# Designing a nanobody against an NAD(+) diphosphatase

The target is the NAD(+) diphosphatase of Corynebacterium argentoratense, shown here as a sequence that may be a single domain of it. The binder is a nanobody of 112 residues. In both, residues are numbered sequentially along the chain shown.

Target sequence: MDADPQETYPRIDPAIIVAVRNKDTLLMARNAQRPGFFSLIAGYVSVEETIEDTVARELMEETGLRCHNVQYWGSQPWRNNTLMLGFFADSDGVVVGEPDGELEEIRWMTRHDIEALGKEQLPNPASIARRMINEWIHDQPRRP

Starting design: EVQLVESGGGLVQAGGSLRLSCVASGITDGLDDMAWYRQPPGNERDWVATIFGDSTDYADSVKGRFTVSRDNAKNTLYLQMNSLEPEDTATYYCWDDFYVIWGQGTLVTVSS

Computed backbone of the complex, before any changes:
């Protein structure tokens, strides 16, 4: 059966969002454009890039950090045909590159630190960012 | 090419009401993940209200008095402000989290 000549398929733009762990802390980032608001590292997949490579590239560009143990968590459709792809990753916390200046502040936050933030300082509870943060908060803290 | 333009600000007496509009040009996928902020004279921008999917949320200081809503046919986000107090005096800004963009603001002055 021939395709309808008017038939189109939507273009889906993949983007990653990554929750980066170091010991009992989570990497939280504040965009210079939105005062007081903390979220996770995110960015679009570039031409000819795998989503795993995007995680590493966006993290390096925005924070100067390396990551490892990149694990897919889940996804969420977003506006303008964007598909957000969520990952957890680990980092040793050593800054080895120069951040690109997009973020105003980067903090390694404990569960207590995040729980002390006001609701206006965190992503909306239904967002992939907030669900990933909550997933980490309710996971068991590591013990020596 | 995406722009947010707020309007509807002005001078109003305490106890009064205003409705602010934020017209979003260049957005074709519907309004979502948007917020209102306000900046009182000499202060930082403070969060006022957010719309995300079917959810809305409000700062404690405005809860019960302000309502955020949208009309996708007009590409417009609204803030209905009731029972205004002098402490609500500020420049009000529309924010779009997806496009990472602010509007230019609209001034609301509440006199006693």
């Amino acid at each position: 059966m021939d395709a309808d000549p008017q038939e189109t398929y939507p273009r889906i733009d993949p983007a990653i969002i990554v929750a980066v762990r170091n010991k009992d802390t989570l990497l939280m980032a504040r965009n210079a454009q939105r005062p007081g608001f903390f979220s996770l590292i995110a960015g679009y997949v570039s031409v000819e890039e795998t989503i795993e490579d995007t995680v590493a590239r966006e993290l390096m560009e925005e924070t100067g950090l390396r990551c490892h143990n990149v694990q897919y968590w889940g996804s969420q459709p977003w506006r303008n045909n964007t598909l957000m792809l969520g990952f957890f990753a680990d980092s040793d916390g050593v800054v080895v590159g120069e951040p690109d200046g997009e973020l105003e502040e980067i903090r390694w936050m404990t569960r207590h630190d995040i729980e002390a933030l006001g609701k206006e300082q965190l992503p909306n509870p239904a967002s992939i960012a907030r669900r990933m943060i909550n997933e980490w908060i309710h996971d068991q803290p590591r013990r020596p | 090419e995406v722009q947010l333009v707020e309007s509807g600000g002005g001078l109003v007496q305490a106890g009064g009401s205003l409705r602010l509009s934020c017209v979003a040009s260049g957005i074709t996928d519907g309004l979502d993940d948007m917020a209102w902020y306000r900046q009182p004279p000499g202060n930082e921008r403070d969060w006022v209200a957010t719309i995300f999917g079917d959810s809305t949320d409000y700062a404690d200081s405005v809860k019960g008095r302000f309502t955020v809503s949208r009309d996708n046919a007009k590409n417009t986000l609204y803030l209905q402000m009731n029972s205004l107090e002098p402490e609500d005096t500020a420049t009000y800004y529309c924010w779009d989290d997806f496009y990472v963009i602010w509007g230019q603001g609209t001034l609301v002055t509440v006199s006693s």

The structures are computed models, and every effect described here is read from a structure prediction model's score for the interface, not from an experiment.

The starting design is modelled with all three of its loops against the target. In CDR1, Asp29 forms a salt bridge with the target's Arg79, Asp32 bonds to the same arginine through its backbone, and Asp33 hydrogen-bonds to the target's Trp78. In CDR2, Phe52 lies against the target's Asn124, Ala126 and Ser127, while Asp57 pairs with its Lys119. In CDR3, Asp96 pairs with Arg79, Asp97 pairs with the target's Arg34, and Phe98 covers Trp78, Arg79 and Asn80. Acidic binder loops thus face a basic patch that has a tryptophan in its midst.

1. The first variant combined Thr50Tyr in CDR2 with Phe98Glu in CDR3. The Thr50Tyr + Phe98Glu change is predicted to hurt binding badly. Thr50 had only grazed the target's Asn124, but Phe98 had lain across Trp78, Arg79 and Asn80. The model could not place the variant reliably, so its new contacts cannot be read. A charged glutamate probably makes a poor substitute for an aromatic ring against Trp78, though the pair was not separated. The starting design remained the best design so far.

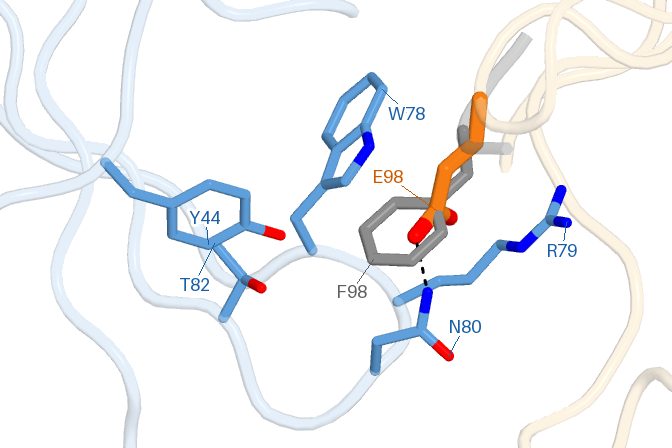
Close-up of Phe98Glu, with the target's Tyr44, Trp78, Arg79, Asn80 and Thr82 in blue, the old side chain in gray and the new one in orange. Dashes in these pictures mark polar contacts in a single prediction; the description keeps to bonds found in a majority of the models.

2. Next came Asp33Ser in CDR1 plus Asp97Glu in CDR3. In the Asp33Ser + Asp97Glu variant, recognition of the target is predicted to be improved over the best design so far. Ser33 kept the hydrogen bond to the target's Trp78 but gave up contact with Arg79. Glu97 kept the salt bridge with Arg34 and also reached Trp78, perhaps because glutamate is longer than aspartate. The two changes were not tested apart, and both were carried forward.

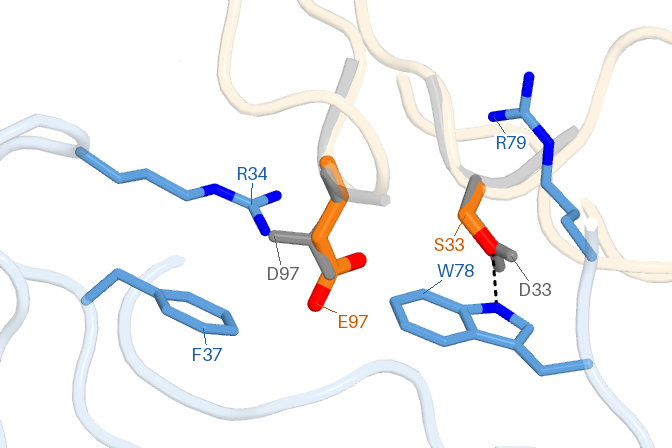
Close-up of Asp33Ser and Asp97Glu beside the target's Arg34, Phe37, Trp78 and Arg79.

3. The third variant joined Ser33Thr in CDR1 to Asp96Gln and Glu97Asp in CDR3. The interaction between the target and the Ser33Thr + Asp96Gln + Glu97Asp variant is predicted to suffer greatly. Before the change, Ser33 bonded to Trp78, Asp96 held Arg79 in a salt bridge, and Glu97 engaged both Arg34 and Trp78. Afterward the model had no trustworthy placement to offer. Glutamine is uncharged and cannot replace the salt bridge to Arg79, which may be part of the cause. All three changes were dropped.

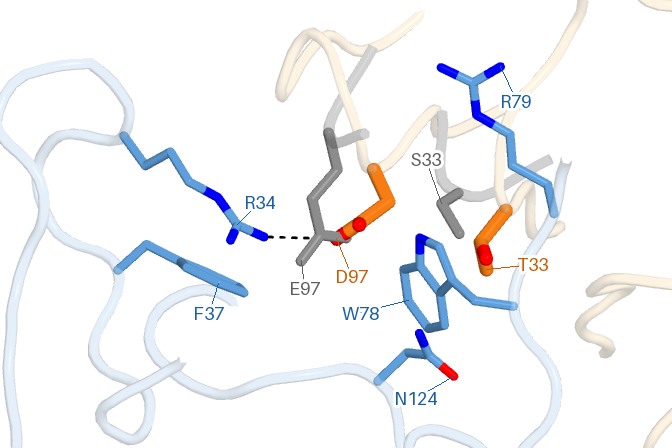
Close-up of Glu97Asp and Ser33Thr near the target's Arg34, Phe37, Trp78, Arg79 and Asn124.

4. This variant paired Asp29Phe in CDR1 with Asp96Glu in CDR3. The Asp29Phe + Asp96Glu change is predicted to hurt binding severely. Asp29 had formed a salt bridge with the target's Arg79 and a hydrogen bond to the backbone of Asn80, and Asp96 had formed a second salt bridge with Arg79. No dependable pose emerged for the variant. Phenylalanine's side chain can neither pair with a charge nor hydrogen-bond, a plausible reason for the loss, but Asp96Glu may also have contributed. Neither change was kept.

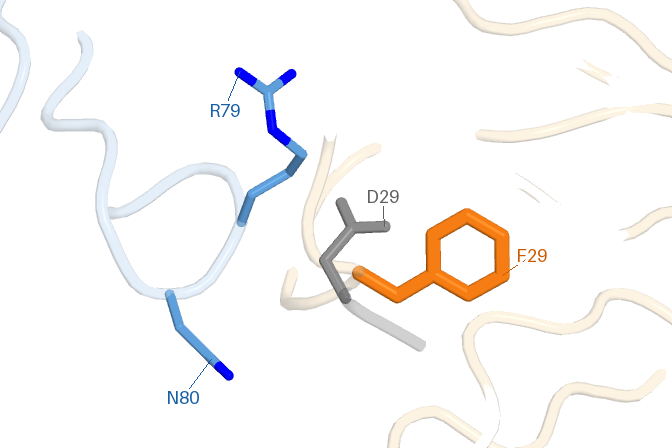
Close-up of Asp29Phe with the target's Arg79 and Asn80.

5. Three changes came together here: Gly30Asn in CDR1, Phe52Tyr in CDR2 and Phe98Leu in CDR3. In the Gly30Asn + Phe52Tyr + Phe98Leu variant, recognition of the target is predicted to be much poorer than in the best design so far. The binder shifted on the target. Tyr52 kept its predecessor's contacts and added Gln76 and Trp78, but residue 30 lost its backbone bond to Arg79. Leu98 merely brushed Arg34, having left Trp78, Arg79 and Asn80. Losing the aromatic ring at position 98 may explain part of the drop. The best design so far was unchanged.

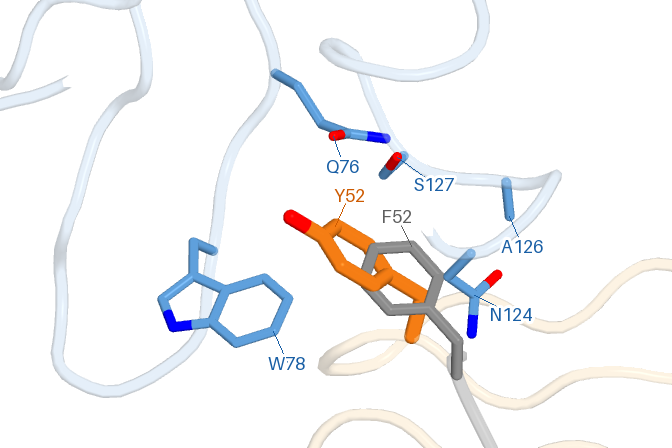
Close-up of Phe52Tyr around the target's Gln76, Trp78, Asn124, Ala126 and Ser127.

6. The next variant carried Asp57Tyr in CDR2 and Asp96Glu in CDR3. The interaction between the target and the Asp57Tyr + Asp96Glu variant is predicted to suffer heavily. Asp57 had paired with the target's Lys119, whereas Tyr57 touched Ala126 instead. Glu96, although still acidic, no longer made steady contact with the target, so the salt bridge with Arg79 was gone. The binder also moved, and Phe52 gained Gln76 and Trp78. The loss of two salt bridges probably outweighed those gains. Both changes were set aside.

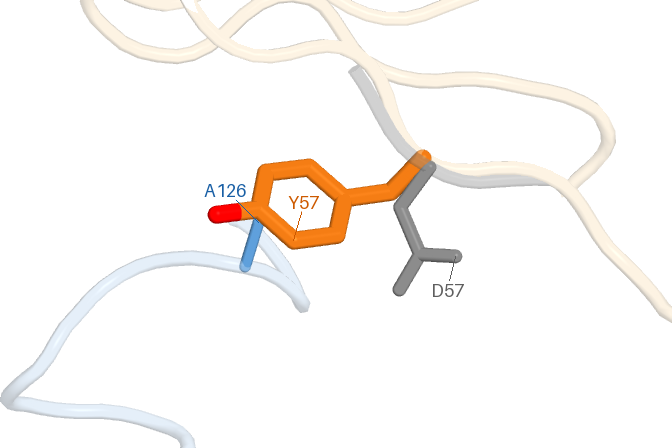
Close-up of Asp57Tyr near the target's Ala126, with the old binder laid onto the new pose.

7. Here Asp29Glu in CDR1 accompanied Phe52Asp in CDR2. The Asp29Glu + Phe52Asp change is predicted to hurt binding by a wide margin. Asp29 had engaged Arg79 and Asn80, and Phe52 had rested on the target's Asn124, Ala126 and Ser127. The variant's pose was too uncertain to interpret. At position 52, a small charged side chain likely gives up the nonpolar contact that phenylalanine made with Ala126. The effect of Asp29Glu alone remains unknown, and neither change was adopted.

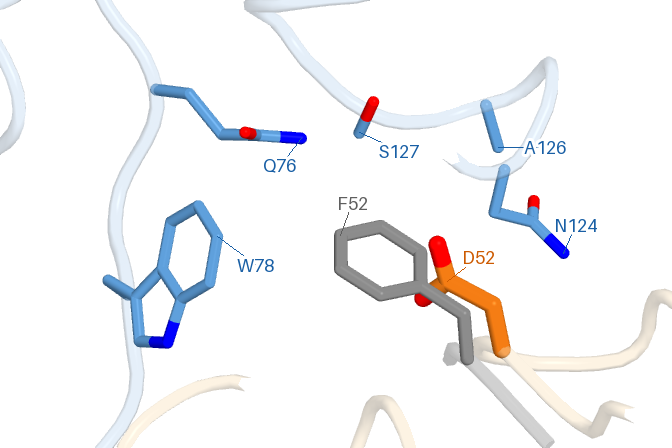
Close-up of Phe52Asp with the target's Gln76, Trp78, Asn124, Ala126 and Ser127.

8. Phe52Ala in CDR2 was then combined with Glu97Phe in CDR3. In the Phe52Ala + Glu97Phe variant, recognition of the target is predicted to be far poorer than in the best design so far. Phe52 had covered Asn124, Ala126 and Ser127, while Glu97 had paired with Arg34 and lain against Trp78. The model settled on no reliable arrangement. Phenylalanine at position 97 has no charge to offer the target's Arg34, which may matter here, as may the much smaller side chain at position 52. The earlier residues stayed.

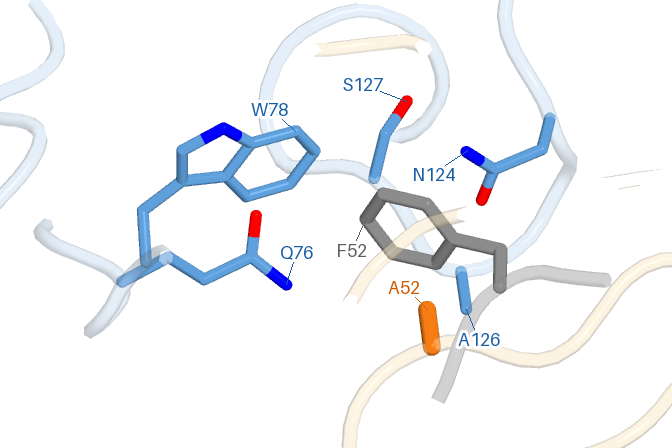
Close-up of Phe52Ala with the target's Gln76, Trp78, Asn124, Ala126 and Ser127.

9. This variant held Ile27Tyr and Gly30Leu in CDR1 and Phe98Leu in CDR3. The interaction between the target and the Ile27Tyr + Gly30Leu + Phe98Leu variant is predicted to suffer strongly. Ile27 had only skimmed Arg79, Gly30 had bonded to that residue through its backbone, and Phe98 had spanned Trp78, Arg79 and Asn80. The new contacts could not be determined with confidence. Leucine's lack of an aromatic ring at position 98 is again a possible factor, but the three changes cannot be told apart. None was retained.

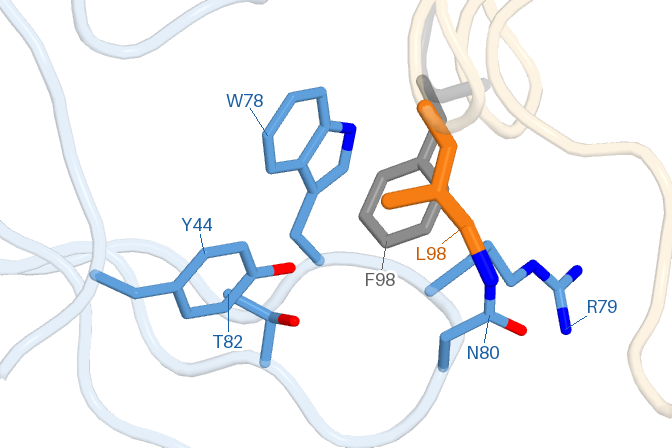
Close-up of Phe98Leu with the target's Tyr44, Trp78, Arg79, Asn80 and Thr82.

10. Gly30Ser in CDR1 was tried with Gly53Pro in CDR2. The Gly30Ser + Gly53Pro change is predicted to help binding. Gly53 had made no steady contact, but Pro53 rested on the target's Pro77 and Trp78. Ser30 lost the backbone bond to Arg79 and barely met that residue. The binder shifted, and Asp29 exchanged its salt bridge with Arg79 for nonpolar contact there and a hydrogen bond to Asn80. The new nonpolar contact by proline may account for some of the gain. Both changes entered the best design so far.

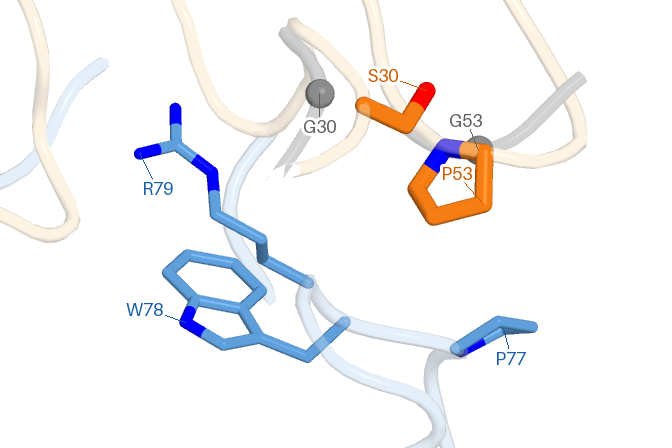
Close-up of Gly53Pro and Gly30Ser by the target's Pro77, Trp78 and Arg79, with the old binder laid onto the new pose.

11. The following variant had Pro53Ser in CDR2 and Glu97Met in CDR3. In the Pro53Ser + Glu97Met variant, recognition of the target is predicted to be drastically poorer than in the best design so far. Pro53 had met Pro77 and Trp78. In the shifted pose, Glu97 had touched Trp78, Pro123 and Asn124, and had hydrogen-bonded to both the side chain and the backbone of Asn124. The variant had no well-defined pose. Methionine lacks the carboxylate that made those hydrogen bonds, a likely contributor. The previous residues were restored.

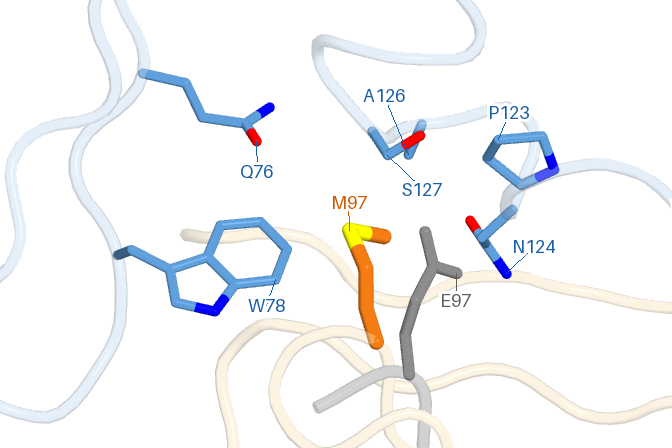
Close-up of Glu97Met with the target's Gln76, Trp78, Pro123, Asn124, Ala126 and Ser127.

12. Phe52Leu in CDR2 was joined by Val100Ala in CDR3. The interaction between the target and the Phe52Leu + Val100Ala variant is predicted to benefit. Leu52 kept only Trp78 of the four target residues that Phe52 had touched, losing Gln76, Ala126 and Ser127. Ala100 stayed against Arg34 but gave up Phe37 and a backbone bond to Arg34, while Phe98 gained a backbone bond to that arginine. On balance contacts were lost, so they do not explain the improvement. Both changes were carried forward.

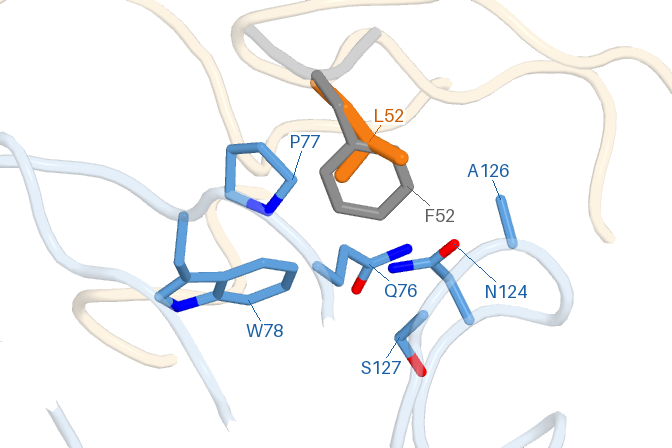
Close-up of Phe52Leu with the target's Gln76, Pro77, Trp78, Asn124, Ala126 and Ser127.

13. Ser33Arg in CDR1, Asp54Thr in CDR2 and Phe98Ala in CDR3 were introduced together. The Ser33Arg + Asp54Thr + Phe98Ala change is predicted to hurt binding profoundly. Ser33 had touched Trp78 and hydrogen-bonded to the backbone of Arg79, Asp54 had rested on Pro77, and Phe98 had contacted Arg79 and bonded to Arg34 through its backbone. The variant could not be positioned with confidence. A positive side chain at position 33 would sit close to the target's own Arg79, so repulsion is one possible cause. All three were rejected.

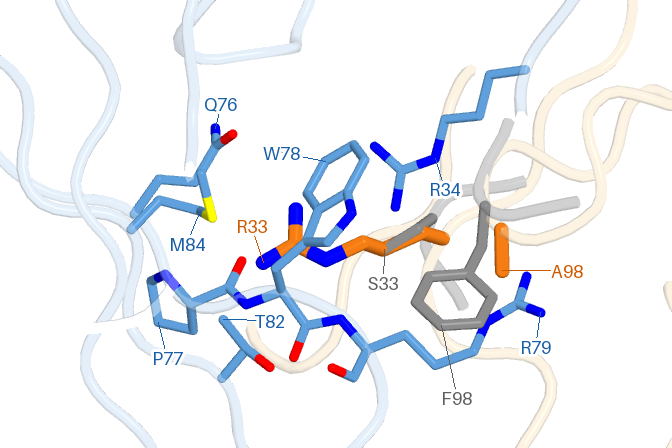
Close-up of Ser33Arg and Phe98Ala with the target's Arg34, Gln76, Pro77, Trp78, Arg79, Thr82 and Met84, the variant laid onto the earlier design's pose.

14. The next pair was Ser55Gly in CDR2 and Ala100Phe in CDR3. In the Ser55Gly + Ala100Phe variant, recognition of the target is predicted to be much poorer than in the best design so far. Residue 55 made no steady contact before or after. Phe100 kept Arg34 and gained the target's Phe37, but the binder's Trp95 lost its own contact with Phe37. That exchange looks too small to explain so large a decline. Ala100 and Ser55 remained in place.

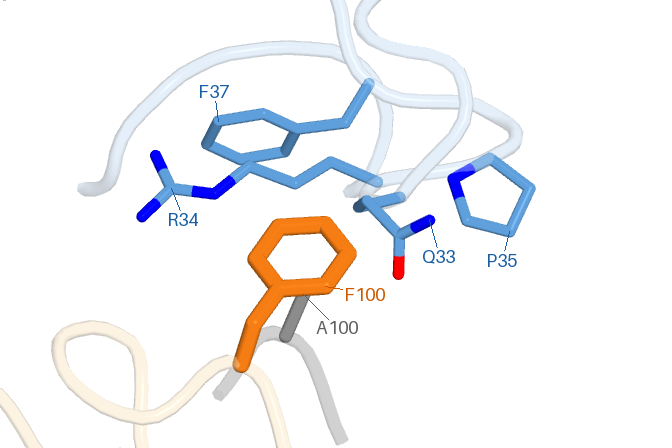
Close-up of Ala100Phe with the target's Gln33, Arg34, Pro35 and Phe37.

15. Asp29Asn in CDR1 was combined with Phe98Tyr and Tyr99Asp in CDR3. The interaction between the target and the Asp29Asn + Phe98Tyr + Tyr99Asp variant is predicted to benefit. Asn29 kept the hydrogen bond to Asn80 but lost its other contacts. Tyr98 kept its hold on Arg34 and Arg79, and added Trp78 and a hydrogen bond to Asn80. Asp99 formed a salt bridge with Arg79, which Tyr99 had only grazed. That added charge pairing may have helped, though no single change can claim the credit. All three joined the best design so far.

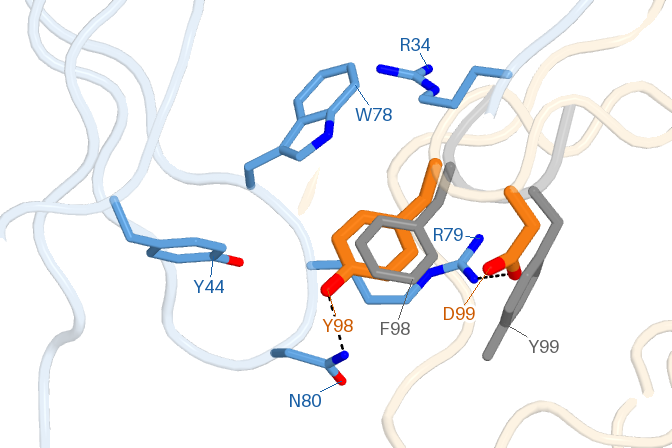
Close-up of Phe98Tyr and Tyr99Asp with the target's Arg34, Tyr44, Trp78, Arg79 and Asn80.

16. This variant brought together Ser33Asp in CDR1, Pro53Ile in CDR2 and Glu97Gln in CDR3. The Ser33Asp + Pro53Ile + Glu97Gln change is predicted to hurt binding substantially, with a large drop. Asp33 gained hydrogen bonds to Trp78 and Asn124, and Ile53 held the same two target residues as Pro53. Gln97 kept its bond to the backbone of Asn124 but lost the one to that residue's side chain, along with Trp78 and the backbone bond to Arg34. The weaker hold at position 97 may be to blame. None of the changes was kept.

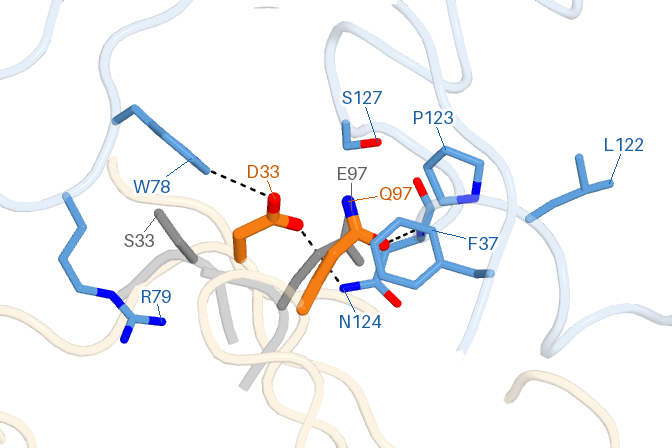
Close-up of Glu97Gln and Ser33Asp with the target's Phe37, Trp78, Arg79, Leu122, Pro123, Asn124 and Ser127.

17. Asp32Gly in CDR1, Pro53Ile in CDR2 and Tyr98Leu in CDR3 made up this variant. In the Asp32Gly + Pro53Ile + Tyr98Leu variant, recognition of the target is predicted to be vastly poorer than in the best design so far. Asp32 had gripped Arg79 through both backbone and side chain, Pro53 had covered Pro77 and Trp78, and Tyr98 had reached Arg34, Trp78, Arg79 and Asn80. No credible pose was found. Glycine has no side chain to hydrogen-bond to Arg79's backbone, a probable part of the loss. The earlier residues stayed.

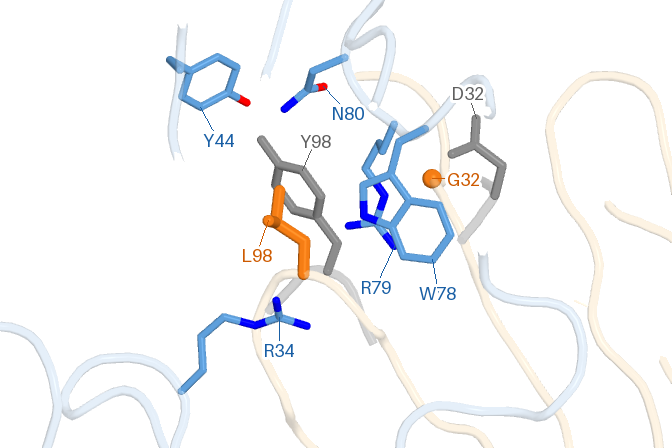
Close-up of Tyr98Leu and Asp32Gly with the target's Arg34, Tyr44, Trp78, Arg79 and Asn80, the variant laid onto the earlier design's pose.

The overall best was therefore the Asp29Asn + Phe98Tyr + Tyr99Asp variant, which also carries Gly30Ser, Asp33Ser, Phe52Leu, Gly53Pro, Asp97Glu and Val100Ala. It is predicted to bind far better than the starting design, and its modelled interface is confident.

Final design: EVQLVESGGGLVQAGGSLRLSCVASGITNSLDSMAWYRQPPGNERDWVATILPDSTDYADSVKGRFTVSRDNAKNTLYLQMNSLEPEDTATYYCWDEYDAIWGQGTLVTVSS

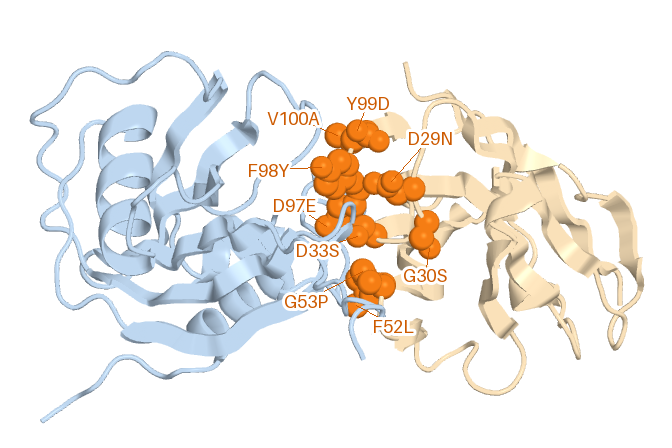
The whole final complex, with the target in pale blue, the binder in pale orange and the side chains that differ from the starting design as orange spheres.

What the predictions favor is a binder whose acidic and aromatic side chains gather around the target's Arg79 and Trp78. For Arg79, they favor aspartate at positions 32, 96 and 99. Neither glutamine nor the longer glutamate did well at 96, though always alongside other changes. At 29, asparagine served in the final design, while phenylalanine and glutamate appeared only in variants that fared badly.

Position 98 calls for an aromatic residue: tyrosine came with a gain, while glutamate, leucine and alanine came with large losses. At 97, glutamate suits the area around Arg34, Trp78 and Asn124. Aspartate, phenylalanine, methionine and glutamine all accompanied large losses there.

In CDR2, the predictions favor leucine at 52 and proline at 53, both against Trp78. At 52, alanine, aspartate and tyrosine are best avoided, as are serine and isoleucine at 53, although isoleucine kept proline's contacts and may not be at fault. Small residues are favored at 33 and 100: serine and alanine. Arginine at 33 risks repulsion from Arg79, and phenylalanine at 100 came with a sharp decline. Near the target's Lys119, an acidic residue is the natural partner, a role Asp46 fills in the final model.

Because every variant carried at least two changes, these are preferences for whole combinations, and testing single changes would show which residues matter most.